The binder covers a patch on the glucose-specific IIA component of the PTS system from Latilactobacillus. Here, phenylalanines, methionines and other nonpolar residues lie alongside histidines and acidic side chains, on a surface built from helices, strands and loops.

Target sequence: MKLFSKRKQPVTLNLQAITNGEIMPLEAVADEVFSAKMMGDGYAIQPTDNSIYAPVAGTISSVFPTKHALGITTDDGLELLIHIGLDTVELAGQPFNVLVNEGDIVKVDQPLVDVDFAAITTAGKGTTSMVIITNMAAIKTLTPPNEQTVQHGDLVQTISM

The starting design is a 79-residue minibinder: QRNHGHKLFDIEAITEDEVTLRDVKTGEMVTVSVSKFMARLVSESRLKFLKLMSEGKYEGVIFNQTTGKLLTVEEAEAL

Predicted complex (target, then binder):
């Protein structure tokens, strides 16, 4: 028995801004593991709005027990982590109102989480948030994030797979 | 009161790609990717976890899912 692989079609995906704010490279994040890209590459954002929106269309693969992070998997197999704030796992979900459930199909720029960033700051935590590609081996290229002011839904990075 | 308000796991196995956790109360095992596991940790514990991975020695390390911290058995017993 012999299997013939089908020719793979090229795929381009855009990562949109998850909120209003200031785009930063991951190297600028005040967390050694994120800034060293040990969990993957992507972009960071200093938020100026209290809502988080989907950076891509896909399926919600996880909602973390403490609600500070979500996973999204695209139909093309891209795996993303959205991480809200720094050390915000310690806040036991208090700042986060998650609007979606695991297994939900989401459209790009769909609202995902309402975030009380003022409460995060009051608790002494950083508000810098991140979109991380956790399966970098699946992609061929990722454009660098330009430092810029964005609104949610603005193009930040382009991925080829 | 080490069980009040805390959800604790033993680290059963760590591979290059996955972490297997055992709930200390129920014995139930779950497997998560290393990336997803590290996202559950506070920054200090992420650094500890990377060290545990590199050394291959994680006996007696307790993951506190409620706080995102890695604890010794003694620390977990003091909760």
């Amino acid at each position: 028995m012999k299997l013939f692989s089908k020719r793979k079609q090229p795929v381009t995906l855009n990562l949109q801004a998850i909120t209003n704010g200031e785009i930063m490279p991951l190297e600028a994040v005040a967390d050694e593991v994120f800034s060293a890209k040990m969990m993957g590459d992507g972009y960071a954002i200093q938020p100026t709005d209290n809502s988080i929106y989907a950076p891509v269309a896909g399926t919600i693969s996880s909602v973390f027990p403490t609600k500070h992070a979500l996973g999204i998997t695209t139909d093309d197999g891209l795996e993303l982590l959205i991480h809200i704030g720094l050390d915000t796992v310690e806040l036991a979900g208090q700042p986060f109102n998650v609007l979606v459930n695991e297994g939900d199909i989401v459209k790009v720029d769909q609202p995902l989480v309402d975030v009380d960033f003022a409460a995060i700051t009051t608790a002494g935590k950083g508000t810098t948030s991140m979109v991380i590609i956790t399966n970098m081996a699946a992609i061929k290229t990722l454009t660098p994030p330009n430092e810029q002011t964005v609104q949610h839904g603005d193009l930040v990075q382009t991925i080829s797979m | 009161q080490r069980n009040h308000g805390h959800k604790l796991f033993d680290i059963e196995a760590i591979t290059e790609d996955e972490v297997t956790l055992r709930d200390v109360k129920t014995g139930e095992m779950v497997t998560v990717s290393v990336s997803k596991f590290m996202a559950r940790l506070v920054s200090e514990s992420r650094l500890k976890f990377l060290k545990l991975m590199s050394e291959g020695k994680y006996e007696g390390v307790i993951f506190n899912q409620t706080t995102g911290k890695l604890l010794t058995v003694e620390e977990a017993e003091a909760l």

All structures and outcomes here are computed, and none has been checked by experiment. Each mutant carries one replacement and is compared with the template, meaning the best design so far.

## Mutant 1: S43->P

What does S43->P do in the binder's second helix?

Result: Predicted binding is far weaker. S43 hydrogen-bonds to target D31 and, through its backbone, to target D87, whereas the mutant cannot be placed reliably. Proline lacks both a hydroxyl and a backbone NH, so it probably cannot sustain this arrangement.

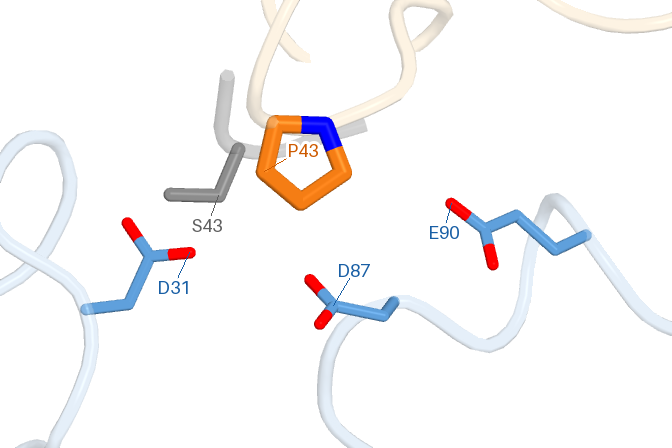
S43->P near target D31, D87 and E90, with the old side chain in gray, the new one in orange and target residues in blue. Throughout, dashed lines are the polar contacts of just the one model drawn; the description keeps to bonds found in a majority of the models.

## Mutant 2: L41->F

Does L41->F, in the loop between the binder's first two helices, make a difference?

Result: The replacement is predicted to be harmless but brings no gain, so leucine stays. Either side chain only grazes target V89. Binder V42 picks up a contact with target D87, to no evident effect.

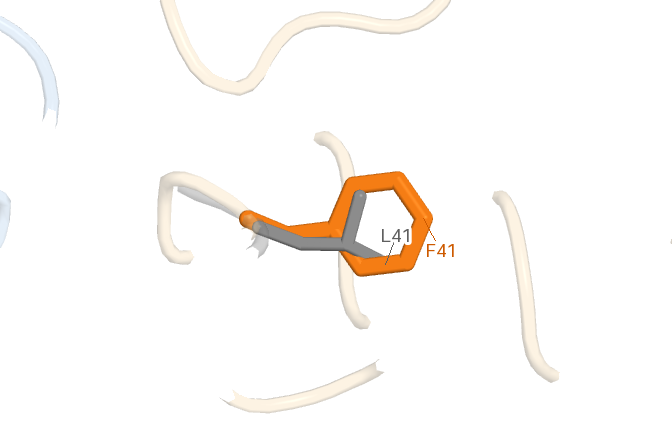
L41->F, with no target residue close enough to be drawn.

## Mutant 3: L47->W

How does L47->W fare in the second helix?

Result: It underperforms in silico. Leucine rests against target E32, and tryptophan reaches target V33 as well, but binder S43 loses its hydrogen bond to target D31. The bulky ring may shift the helix enough to outweigh the added contact.

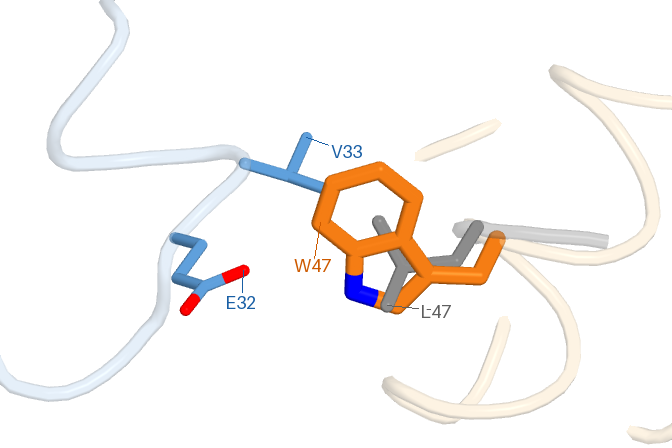
L47->W beside target E32 and V33.

## Mutant 4: G68->I

What follows from G68->I in the binder's fifth strand?

Result: The mutant comes out far behind in the prediction. Glycine just brushes target V89, and with isoleucine no dependable complex emerges. There may be no room for a branched side chain, or the backbone may need glycine's flexibility.

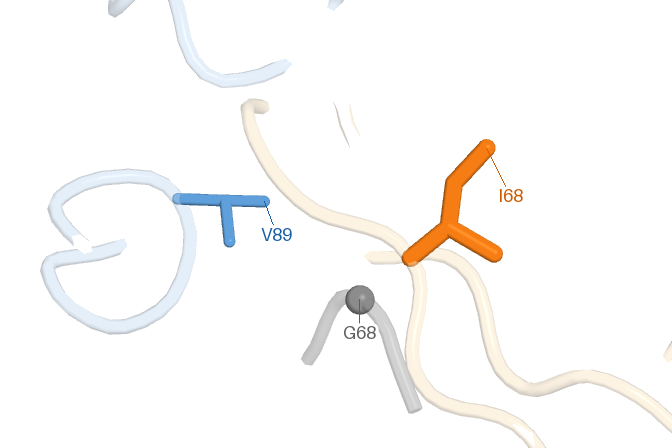
G68->I near target V89, with the mutant laid onto the template's pose.

## Mutant 5: R46->Q

What happens when R46->Q puts a neutral amide in the second helix?

Result: It is predicted to be very harmful. R46 forms a salt bridge with target D31 and lies against target V33 and F34, while the mutant's placement is uncertain. Glutamine is shorter and uncharged, which probably costs both reach and attraction.

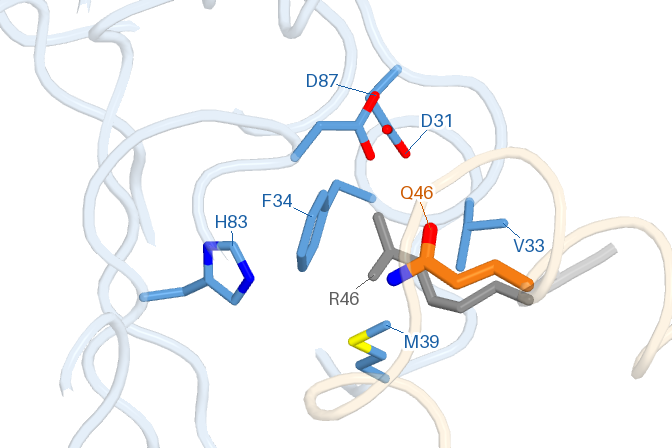
R46->Q among target D31, V33, F34, M39, H83 and D87.

## Mutant 6: T67->V

T67->V exchanges a hydroxyl for a methyl group in a binder loop. What is the effect?

Result: The mutant outperforms the template by a wide margin in silico and takes its place. Threonine only skims target V89 and E90. Valine settles against that glutamate, and binder V42 gains contact with target D87. Since the two side chains are similar in shape, the benefit plausibly comes from nonpolar surface meeting the carbon stem of the glutamate.

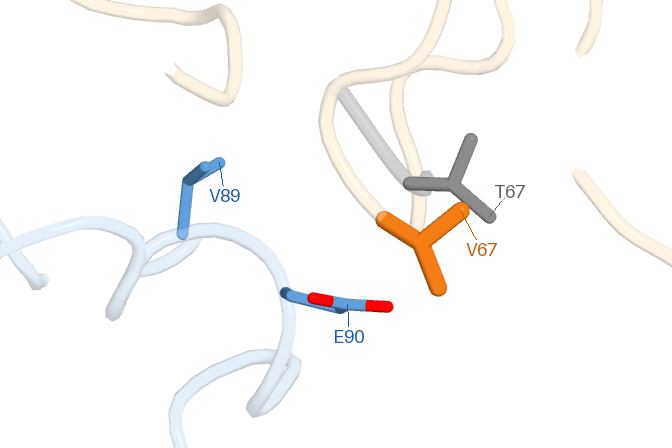
T67->V beside target V89 and E90.

## Mutant 7: V42->R

How does the new template respond to V42->R in the loop between the helices?

Result: Predicted binding is much weaker. Valine contacts target D87, V89 and E90, while arginine keeps only the glutamate, forming a salt bridge with it. Binder V67 and K69 lose their packing against target E90, and binder S43 trades its hydrogen bond to target D31 for one to target D87. Despite its complementary charge, the long side chain seems to crowd out its neighbours.

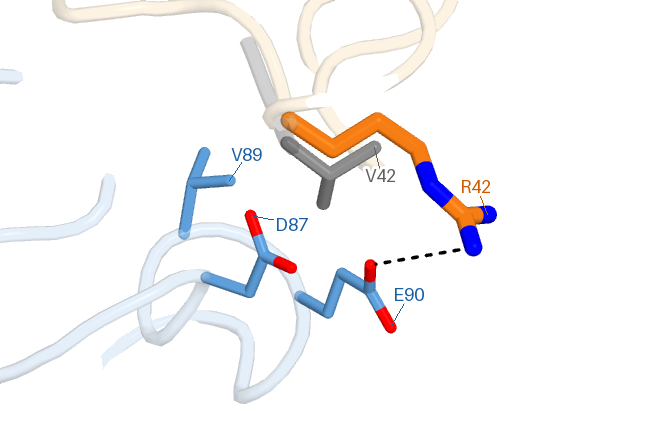
V42->R with target D87, V89 and E90.

## Mutant 8: R40->Y

What does R40->Y change in the binder's first helix?

Result: The prediction is about level, and the template stays. Arginine leans on target F64, and tyrosine touches both that residue and target P65. One large side chain apparently serves about as well as the other.

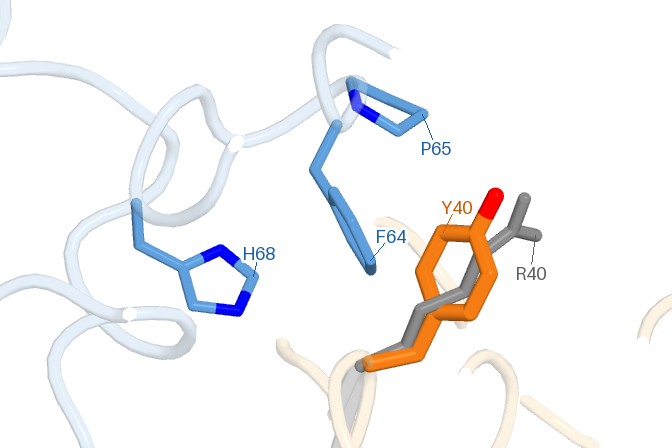
R40->Y near target F64, P65 and H68.

## Mutant 9: K36->I

One helical turn earlier, what comes of K36->I?

Result: Predicted binding is essentially unchanged, so lysine is retained. Both residues lie against target F64, which suggests that this contact depends on the side chain's carbon atoms and has little need of a charge.

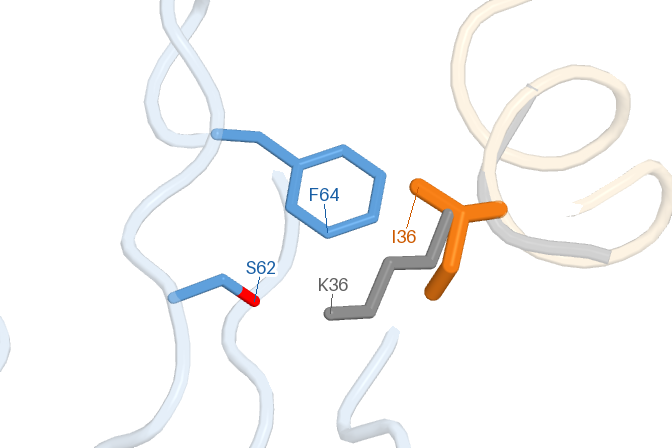
K36->I beside target S62 and F64.

## Mutant 10: V67->S

How does V67->S, which makes this loop residue small and polar, compare with the template?

Result: It comes out behind in the prediction. Valine's contact with target E90 gives way to a faint touch on target V89 and E90. Binder V42 loses its packing with target D87, as does binder K69 with target E90, although binder S35 meets target T134. Serine and threonine both trail valine, consistent with a nonpolar preference here.

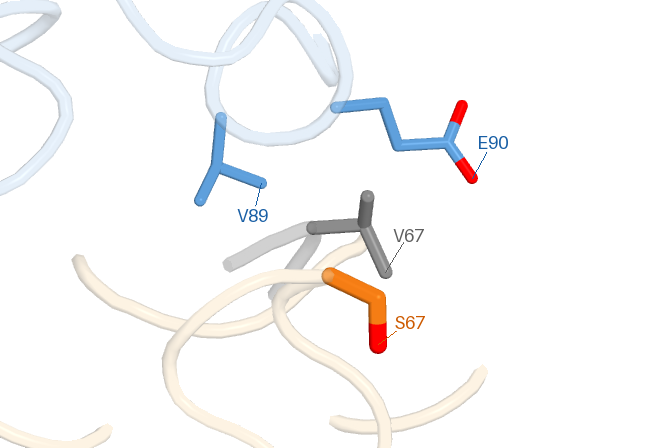
V67->S next to target V89 and E90.

## Mutant 11: R46->L

What if R46->L puts a hydrophobic side chain in the second helix?

Result: The mutant underperforms badly in silico and has no trustworthy bound arrangement. Leucine could in principle cover target V33 and F34, but it cannot reproduce arginine's salt bridge to target D31. Nonpolar character alone appears insufficient.

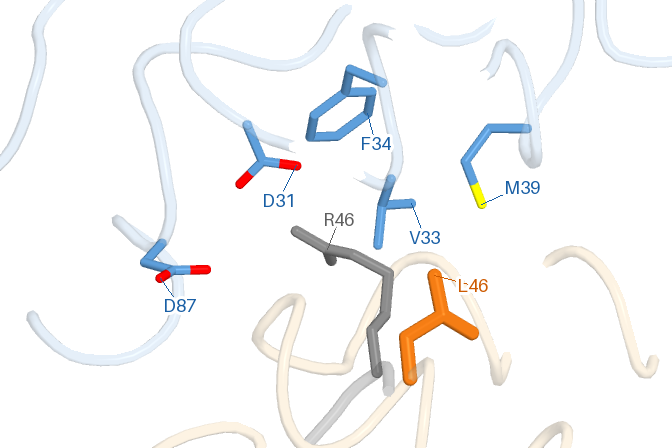
R46->L among target D31, V33, F34, M39 and D87.

## Mutant 12: G56->N

Does G56->N, in another binder loop, matter?

Result: The replacement is predicted to be harmful. Neither residue makes steady contact with the target, so the contacts do not explain the loss. The loop may favor a backbone shape that glycine adopts more easily.

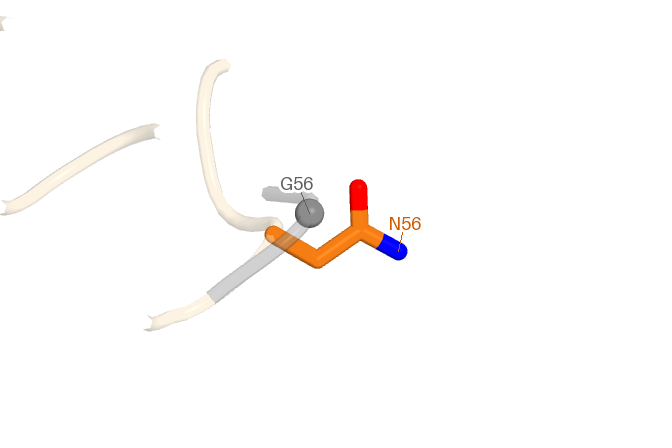
G56->N, with no target residue near enough to show.

## Mutant 13: R46->N

Where does R46->N, with its short amide, leave the design?

Result: It falls far behind in the prediction. Asparagine still touches target V33, but the salt bridge to target D31 and the contact with target F34 are gone. As with glutamine and leucine, missing length and charge are the likely causes.

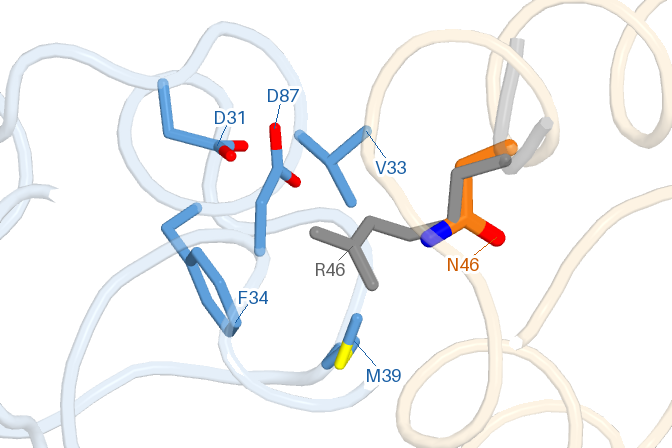
R46->N with target D31, V33, F34, M39 and D87.

## Mutant 14: A39->M

A39->M lengthens a side chain in the first helix. How does it do?

Result: Predicted binding is weaker. Methionine keeps alanine's contacts with target F64 and L81 and its backbone hydrogen bond to target H68, and also reaches target F34 and M39. However, binder S43 loses its bond to target D31. Alanine may already fit snugly, so that extra bulk displaces the nearby interface.

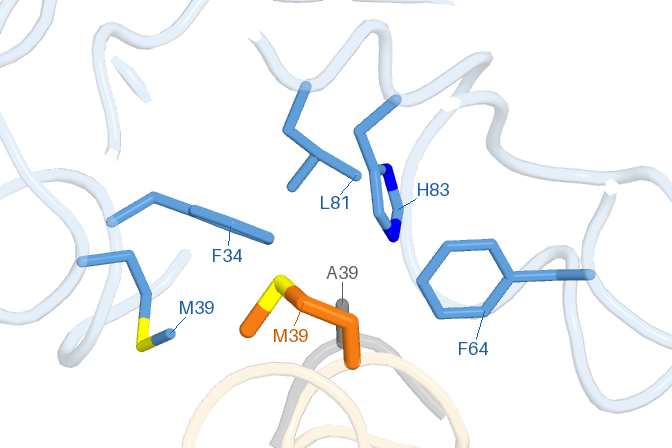
Binder A39->M among target F34, M39, F64, L81 and H83.

## Mutant 15: S43->M

What is the effect of S43->M at the start of the second helix?

Result: It is predicted to be strongly harmful. The backbone bond to target D87 survives, but the hydrogen bond to target D31 becomes simple packing, and binder V67 slips off target E90. Together with the proline mutant, this suggests that a small hydrogen-bond donor suits the space beside these aspartates.

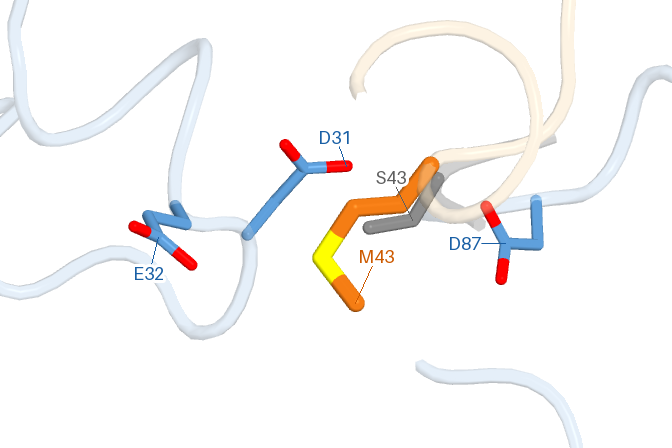
S43->M near target D31, E32 and D87.

## Mutant 16: R46->Y

How does an aromatic ring, introduced by R46->Y, compare with arginine?

Result: This mutant greatly underperforms in silico, and its position on the target is unresolved. Tyrosine is large and can donate a hydrogen bond, but it offers target D31 no positive charge. Arginine probably fits because it pairs with that aspartate while its flexible stem lies along target V33 and F34.

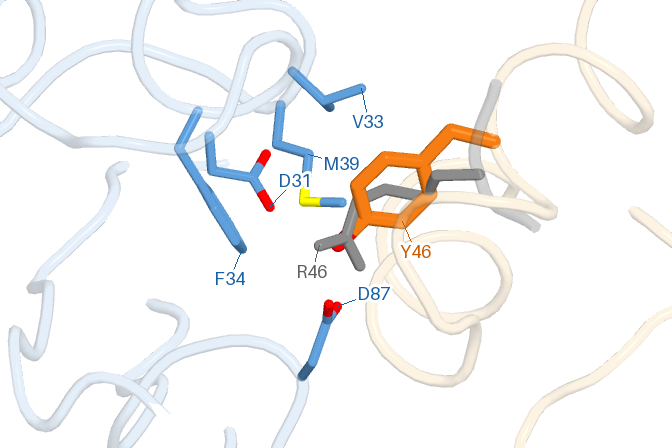
R46->Y beside target D31, V33, F34, M39 and D87.

## Mutant 17: R40->S

What happens when R40->S shortens a side chain in the first helix?

Result: The replacement is predicted to be helpful and joins V67 in the template. Serine touches target F64 as arginine does, and binder V67 loses its contact with target E90, so the contacts do not account for the gain. Since tyrosine only matches arginine, a smaller residue may simply be easier to accommodate.

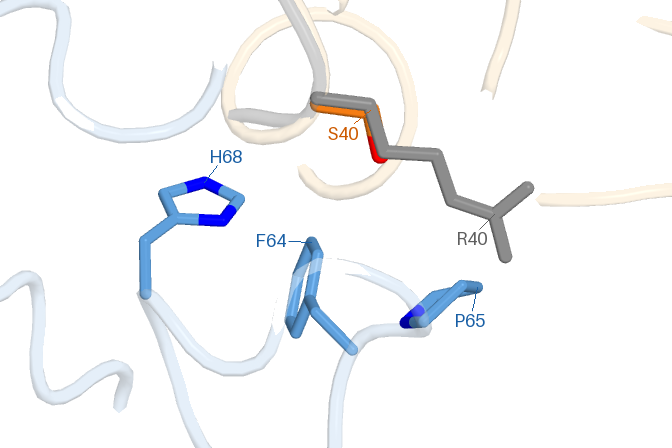
R40->S near target F64, P65 and H68.

## Mutant 18: T66->I

What does T66->I do in the loop that carries binder V67?

Result: The mutant comes out behind in the prediction. Both side chains only graze target T66, V89 and A92, leaving no clear cause in the contacts. The apparent nonpolar preference of binder position 67 does not extend to isoleucine next door.

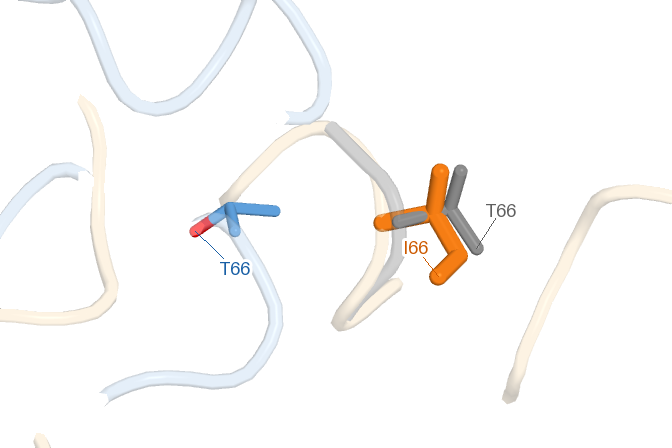
Binder T66->I beside the target's own T66.

## Mutant 19: V42->N

How does V42->N fare in the loop between the helices?

Result: Predicted binding is stronger, and this mutant becomes the template. Asparagine gives up valine's contacts with target D87 and V89 but stays against target E90 and hydrogen-bonds to it. Binder V67 regains contact with that glutamate, while binder K69 loses its salt bridge to it. Binder S43 switches a hydrogen bond from target D31 to target D87, as it also does with V42->R, so that switch alone cannot explain the gain. More likely, asparagine is compact enough to engage the glutamate without displacing its neighbours.

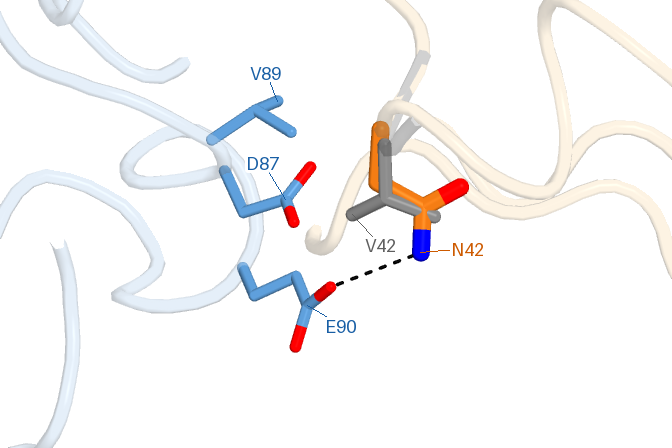
V42->N with target D87, V89 and E90.

## The best design

The best design combines R40->S, V42->N and T67->V. It comes out far ahead of the start in the prediction, and its interface is modelled with confidence.

Its sequence is: QRNHGHKLFDIEAITEDEVTLRDVKTGEMVTVSVSKFMASLNSESRLKFLKLMSEGKYEGVIFNQTVGKLLTVEEAEAL

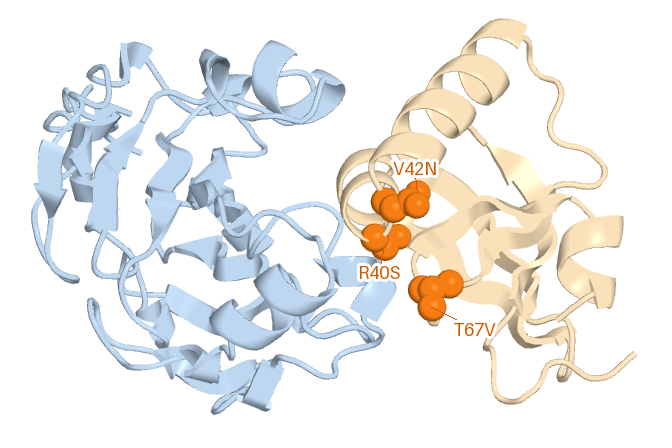
The whole final complex, with the target in pale blue, the binder in pale orange and the side chains that differ from the start as orange spheres.

## What this target wants

The predictions favor a binder that covers the target's nonpolar residues while meeting its acidic ones with side chains of suitable size. Binder position 46 calls for arginine, which pairs with target D31 and lies against target V33 and F34. Every alternative tried there is far worse. Serine suits binder position 43, where it can hydrogen-bond to either nearby aspartate. Around target E90, the favored binder residues are a compact, polar asparagine at 42 and a nonpolar valine at 67.

Against target F64, the predictions prefer small residues in the first helix: alanine at 39, whose backbone bonds to target H68, and serine at 40. Binder positions 36 and 41 each tolerate the replacement tried.

The predictions also favor keeping the binder's glycines at 56 and 68 and its threonine at 66, and avoiding proline at 43 and added bulk at 39, 42, 43 or 47. Larger side chains can reach more of this target, or even add a salt bridge, and still weaken predicted binding.